Designing a nanobody against an IclR family regulator

The surface covered by this nanobody is built from helices, loops and a few strand residues, and it mixes nonpolar side chains with several arginines. It belongs to an IclR family transcriptional regulator from Pseudomonadota.

Target sequence: MLRAFALLELVAGADAPATLEALTRASGLPKPTVYRILRLLIRGGLVQRGAFDKRYGVGPRTSDLALTVQMRSPGRAERHAILARLVAQIGETCNLTMPDGDAVVYLDRVETAAKVRLHMDIGSRVPMHCTASGKLFLAQLPAARVRRILGSGPLKRFTERTITSVDALERELRKIRASGIGADSGEFLDGSVCLAVPVVDARGRLCAAVAVHGPAPRMTLKKGYEFLPAMRHAAAEIAALLAAPH

Starting nanobody: EVQLLESGGGEVQPGGSLRLSCAASGFTDDNYSMSWYRQAPGKQREWVSTINTFNIKAYAESVKGRFTISRDNAKNTLYLQMSSLRAEDTAVYYCAADPSRLYRSGDDDDDDDDYWGQGTLVTVKP

Predicted complex (target, then binder):
């Protein structure tokens, strides 16, 4: 049991999917033993093996557990307090979002006290191509990876403003790449305006986003751009919590 | 074809400064994070600094406050401004371009290669 968990830790801690040889060396176990344990972990969904490269990476069950731990982790109260201060400062609902596969997941949220507001449940999944956070996550990727995630098109339409052409989305993503700001004016939900800024890890890799959203009569892109300094400060504070794994 | 070529290495006194350059060519897409790594004699290669696709910068703790990463998009050039150099900064410095990946995604595809330069030697005299 503890040997299987130790192998899972080695797989999860690797910067890239690992070979059987690398895991054998790192674990100090005999290669046949490592192979048998990895096969059990694959059967349990905890590890997955690339069909082409035969490398071992984190499986979907481990990914789901990690999301659950993040949503309930120590420091959840602290990052929630950061979002609450941001909401008090700007007056609109704020979210902490994360990519999960081809979707955006809401890790945390603080609602505005304003009577009219948008409702989203923590753990909800929303599409990437038409959300501020989703487009921000896509904008960091090489174009070939964006096309593998999005497919050949047309992209699902949610509103009259949804970008449904992959070519048009790539033009939007280039703008987002240049600005570092995800924006969504009515693309996912009519009458909703959203902006998102990156949260990066200690190595500068994008791992989450701080997003603001509110109803169009009150919230505009112009107002959203005025919130950017406050949003970026909150993102930096959250980044510091995520970089401190203790 | 992507090529990375480092320059600007050399000998320097302790407390001195150097600026490393990395000329990039052959990129068809500007979605790569750019990084500096270094390898001291007899040691493993270690990460030094990254500038991501949004121009957000990160530094290893050992160089924070002393090194500054930057890029000039017009020249396709990555820079590392090094100051307050110490003997332990002696290493071969490598420029790298890493494809960005989604956090917690199944896009751990190894089709996209990391690109590396040949390295440039920095020697800080004892």

All structures and effects on binding here are computed judgments of a modelled interface, and none is measured. Numbering runs sequentially along each chain, not by an antibody scheme. Target residues are labelled as such; all others are the binder's.

At the start, F54 in CDR2 lies among target L136, A139, P198 and L206, while L102 in CDR3 meets target M128, F137, L141 and I149. Each round modifies the current lead, the best design so far, and is compared with it.

Round 1. Three CDR3 substitutions, P99→A, S100→A and Y103→L, give a better predicted binder, which becomes the current lead. Position 99 gives up only glancing contacts, and A100 stays against target Q140 without serine's hydrogen bond. L103 keeps tyrosine's contact with target C207 but leaves target M98. These losses do not explain the gain, and no single substitution can take the credit.

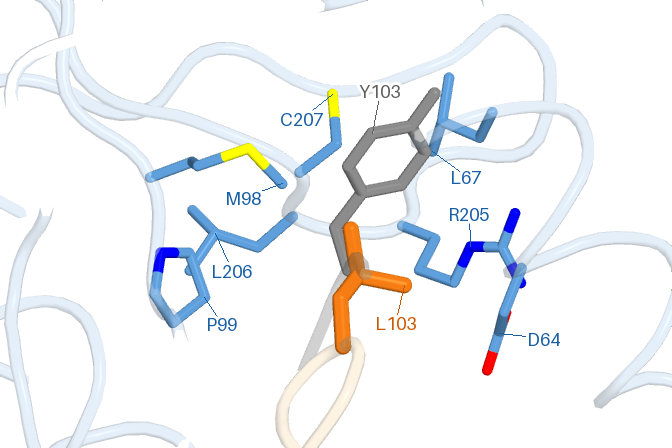
Y103→L near target M98 and C207, with the old side chain gray, the new one orange and target residues blue. Only one of the repeated predictions is pictured each time, with dashes for its possible hydrogen bonds; the text follows the consensus of the predictions, so the two can differ.

Round 2. L103→R, D110→E and D111→S in CDR3 are predicted to weaken binding and are dropped. Positions 110 and 111 make no lasting contact before or after. Arginine loses the packing against target C207 and only grazes target S63, M98 and P99, suggesting that a charged group replaces leucine poorly here.

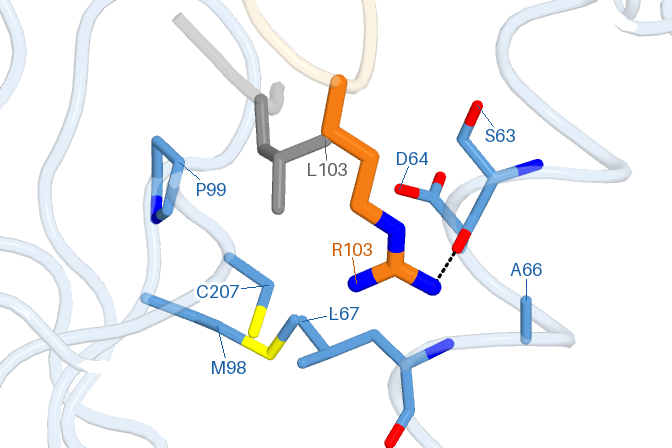
L103→R beside target S63, M98, P99 and C207.

Round 3. N31→G in CDR1, with R104→F and D112→E in CDR3, is computed to be favorable, and all three are carried forward. Glycine gives up a hydrogen bond to the target L141 backbone, while neighboring D29 and D30 gain contacts with target A143 and R177, respectively. R104 pairs with target D100 but sits near the like charge of target R72; F104 instead rests on target D64, L65 and T68. Position 112 stays out of contact, and framework Q44 gains a hydrogen bond to target P17. A more adaptable CDR1 or relief of repulsion could be responsible.

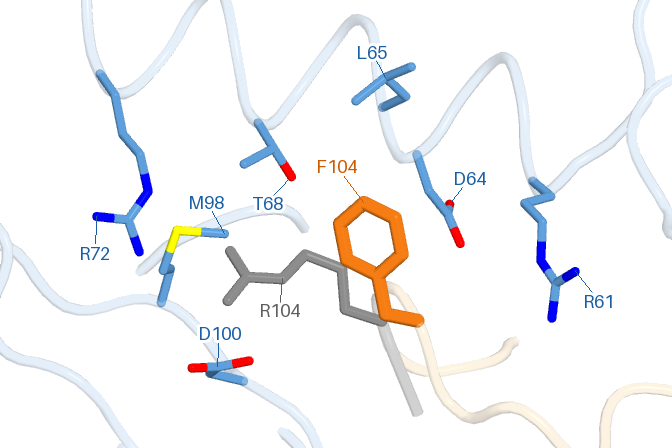
R104→F with target D64, L65, T68, R72 and D100.

Round 4. T53→V in CDR2 leaves predicted binding about the same, so threonine stays. Both of these similarly shaped side chains lie against target Q140, which suggests that the hydroxyl is dispensable.

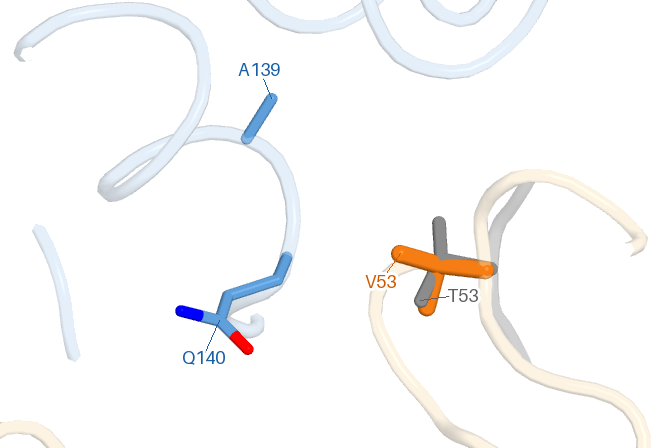
T53→V next to target A139 and Q140.

Round 5. Y32→F, T53→K and D107→Q, one in each CDR, make a far poorer predicted binder. In the current lead, Y32 contacts target P142, T53 contacts target Q140, and D107 brushes target R148. The variant cannot be placed reliably. A long, positive lysine may suit this arginine-rich surface badly, but its effect is not isolated.

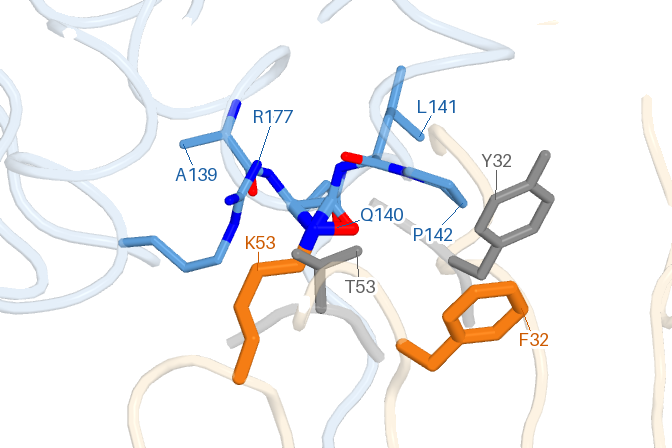
T53→K and Y32→F with target Q140, P142 and R177.

Round 6. R101→F in CDR3 is predicted to weaken binding greatly. Arginine forms a salt bridge with target D64 and a hydrogen bond to the target P60 backbone. Phenylalanine can make neither; it meets target L141 in a shifted pose, and Q44 loses its contacts. The polar bonds probably help orient this lead, despite the nearby positive charge of target R205.

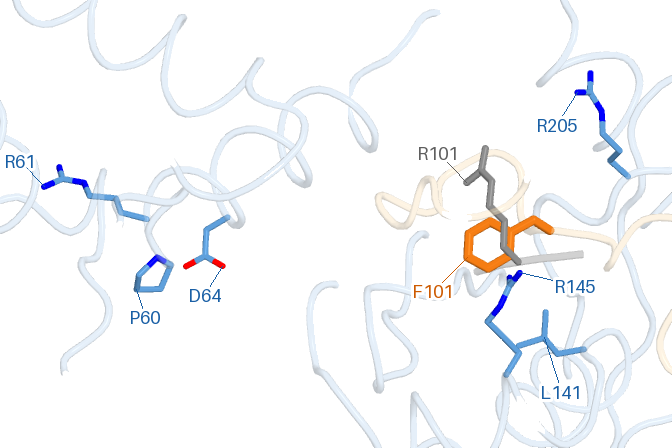
R101→F with target P60, D64, L141 and R205.

Round 7. Together, G31→D and Y32→N in CDR1 and G106→N in CDR3 are computed to be strongly unfavorable. D31 gains a salt bridge with target R177, but N32 barely reaches target P142, and D29 loses its packing on target P142 and A143. Position 106 has no steady partner either way. The new charge pair apparently cannot repay the disturbed CDR1 packing.

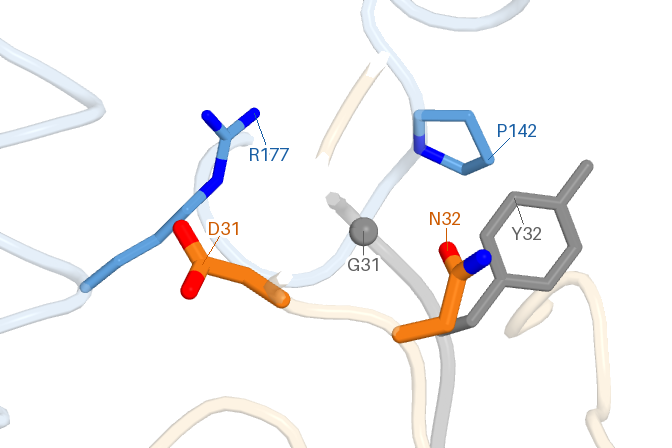
G31→D and Y32→N near target P142 and R177.

Round 8. F104→G is computed to be roughly neutral and is not adopted. The ring's packing against target D64, L65 and T68 gives way to faint contacts with target T68, D100 and G101. The gain in round 3 therefore probably owes little to the ring itself.

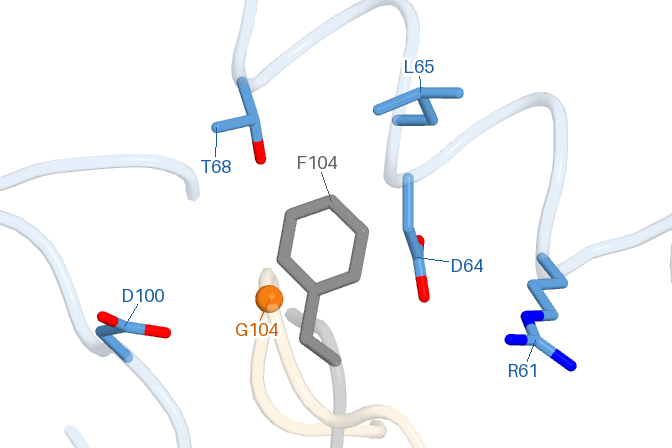
F104→G beside target D64, L65 and T68.

Round 9. With L103→W, the nanobody is a poorer predicted binder. Leucine in the current lead sits against target D64 and L67, whereas tryptophan lies on target M98, and Q44 loses target P17 and R55. The large ring may not fit where leucine does, so being nonpolar seems insufficient.

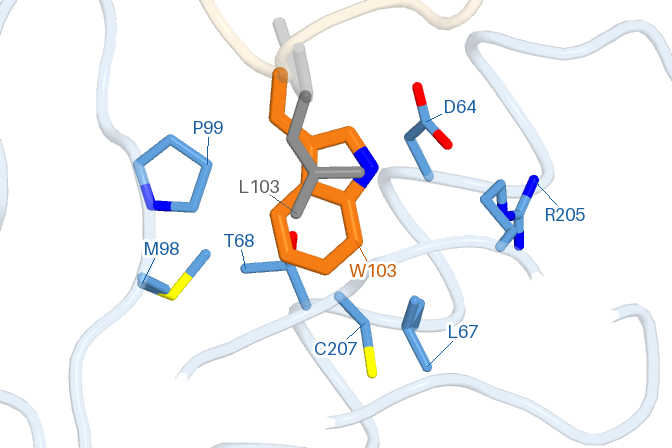
L103→W with target D64, L67 and M98.

Round 10. Combining T53→V, A99→L and F104→G is predicted to weaken binding. V53 adds contact with target R177, L99 touches target P142 as alanine does, and G104 forms a backbone hydrogen bond with target G101. However, D29, D30 and Q44 lose contacts. Since the substitutions at 53 and 104 are each neutral alone, added bulk at 99 is the likeliest cause, though a combined effect is possible.

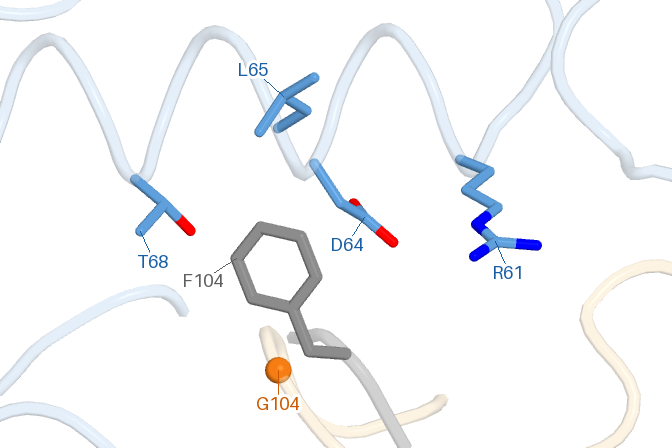
F104→G with target R61, D64, L65 and T68.

Round 11. F54→R, F104→W and D108→E yield a much poorer predicted binder, with no dependable pose. In the current lead, D108 scarcely touches target R145 and the F104 ring is dispensable, but F54 occupies the largely nonpolar pocket around target L136, P198 and L206. Placing a charge there is the most plausible problem, although it is not tested alone.

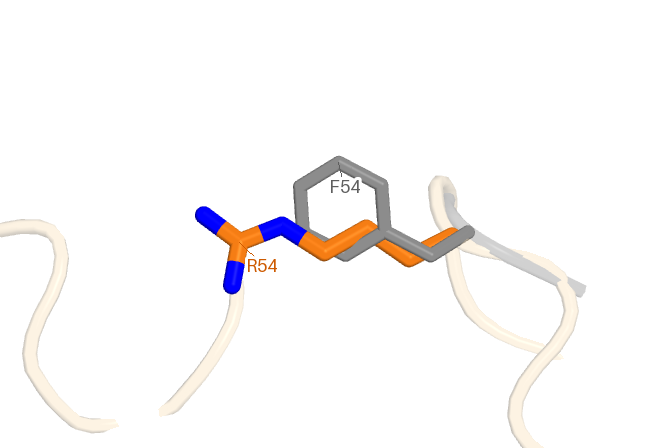
Close-up of the binder substitution F54→R.

Round 12. N52→T, A100→T and L103→Y are computed to be highly unfavorable. They alter residues that hydrogen-bond to the target G204 backbone (N52), touch target Q140 (A100) and lie against target D64 and L67 (L103). Lost bonding or crowding could contribute, but without a trustworthy pose the cause stays open.

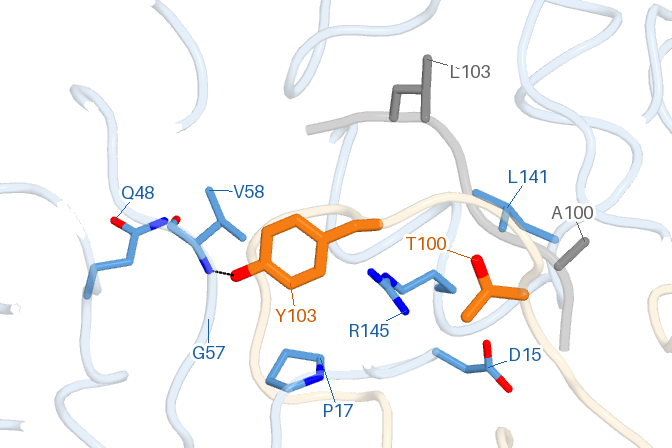
L103→Y and A100→T, with the old binder overlaid on the new pose and target P17, Q48, L141 and R145 drawn.

Round 13. N52→P, A99→G and D107→P are predicted to weaken binding sharply, and the variant's placement is uncertain. Proline lacks the amide through which N52 bonds to target G204, and glycine removes the methyl group near target P142. D107 only skims target R148, but proline restricts the backbone, so either CDR2 or CDR3 may be distorted.

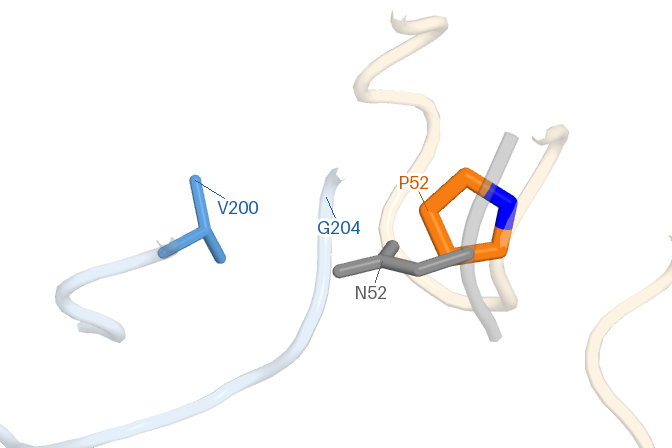
N52→P near target V200 and G204.

Round 14. D29→M in CDR1 produces a poorer predicted binder. Aspartate lies against target P142 and A143 and accepts a hydrogen bond from the latter's backbone. Methionine finds no stable contact, and D30 loses its packing on target R177. A short polar side chain seems to anchor this edge.

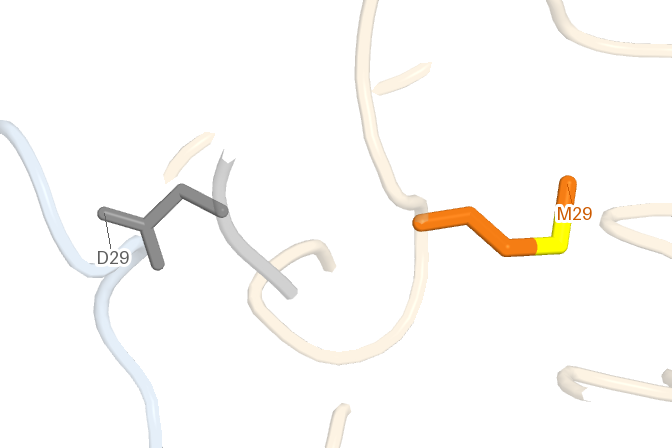
Close-up of the binder substitution D29→M.

Round 15. D108→Y in CDR3 is predicted to strengthen binding and joins the current lead. Aspartate hardly reaches target R145, whereas tyrosine lies across target P60, R61 and D64 and hydrogen-bonds to the last. Its ring and hydroxyl plausibly suit a patch offering both packing surface and an acceptor. Elsewhere, A99 gains a backbone hydrogen bond and D107 a salt bridge, both with target R145, while Q44 loses its bond to target P17.

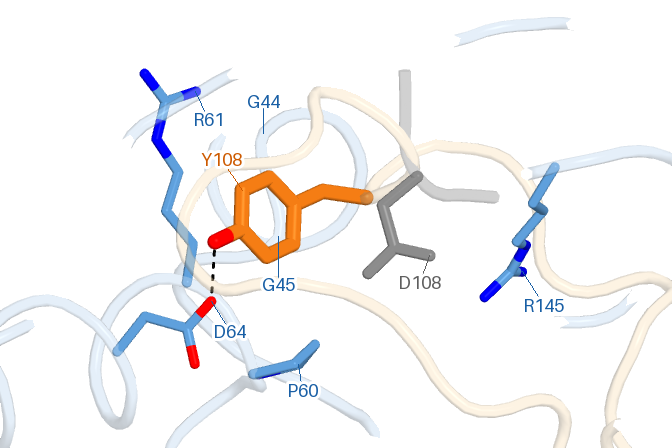
D108→Y with target P60, R61, D64 and R145.

Round 16. S33→N, T53→V and F104→G make little difference to predicted binding, and the current lead stands. Position 33 remains without a steady contact. V53 loses a hydrogen bond to target Q140 but adds packing on target R177. G104 leaves target D64, L65 and T68, while L103 gains a backbone bond with target G101. These exchanges may simply cancel.

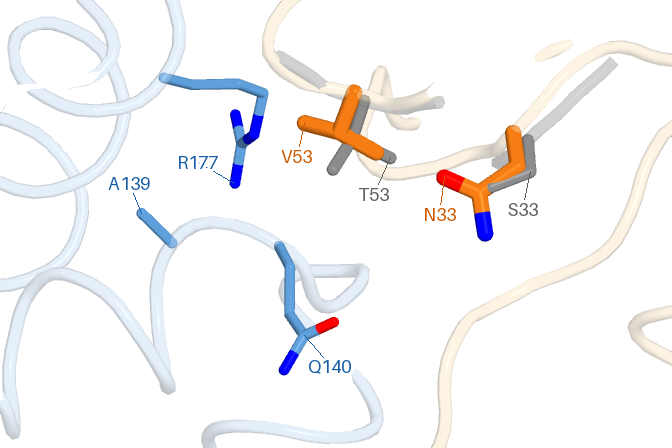
T53→V and S33→N with target A139, Q140 and R177.

Round 17. D29→L, A99→D and D107→M are computed to be very unfavorable and are rejected. L29 loses the hold on target P142 and A143, and M107 trades salt bridges with target R145 and R148 for contact with target G101. D99 does pair with target R145, but the pose shifts. Losing two aspartate anchors probably outweighs that new pair.

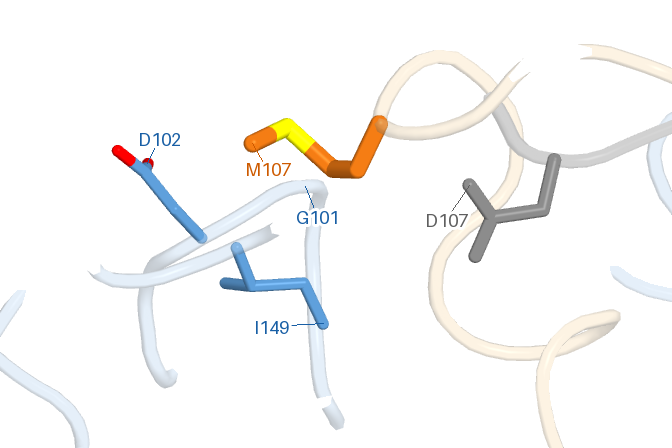
D107→M with target G101, D102 and I149.

The best design overall comes from round 15 and is a far better predicted binder than the start, with a confidently modelled interface. It carries N31→G, P99→A, S100→A, Y103→L, R104→F, D108→Y and D112→E.

Final nanobody: EVQLLESGGGEVQPGGSLRLSCAASGFTDDGYSMSWYRQAPGKQREWVSTINTFNIKAYAESVKGRFTISRDNAKNTLYLQMSSLRAEDTAVYYCAADAARLLFSGDYDDDEDDYWGQGTLVTVKP

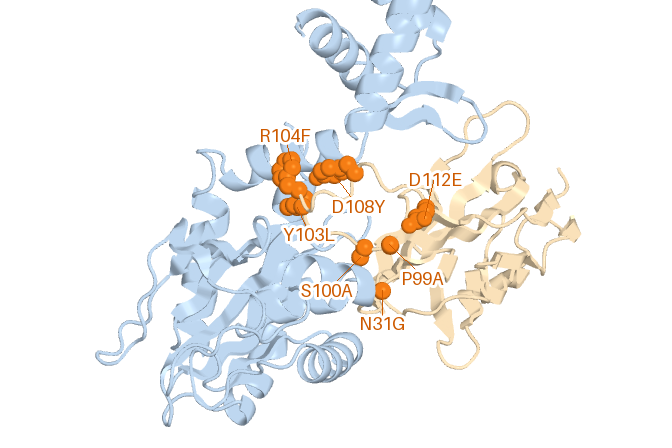
The whole final complex, with the target pale blue, the binder pale orange and side chains that differ from the start as orange spheres.

For this target, the predictions favor a nonpolar core: F54 in the pocket around target L136 and P198, and L102, which is never varied, against target M128, F137 and I149. Along the helix bearing target D64, they favor a medium-sized aliphatic residue at 103 and tyrosine at 108, the only gain traced to a single substitution. R101 is strongly preferred to phenylalanine, although it shows no steady contact in the final model.

Around that core, the predictions favor short polar residues that bond to the target backbone (D29 and N52) and acidic residues facing target arginines (D30, D107 and D113). Small residues at 31, 99 and 100 also appear suitable, on the evidence of grouped substitutions, while 53 tolerates valine and 104 glycine. They argue against nonpolar replacements at 29, tryptophan at 103 and, less certainly, positive charge at 53, 54 or 103.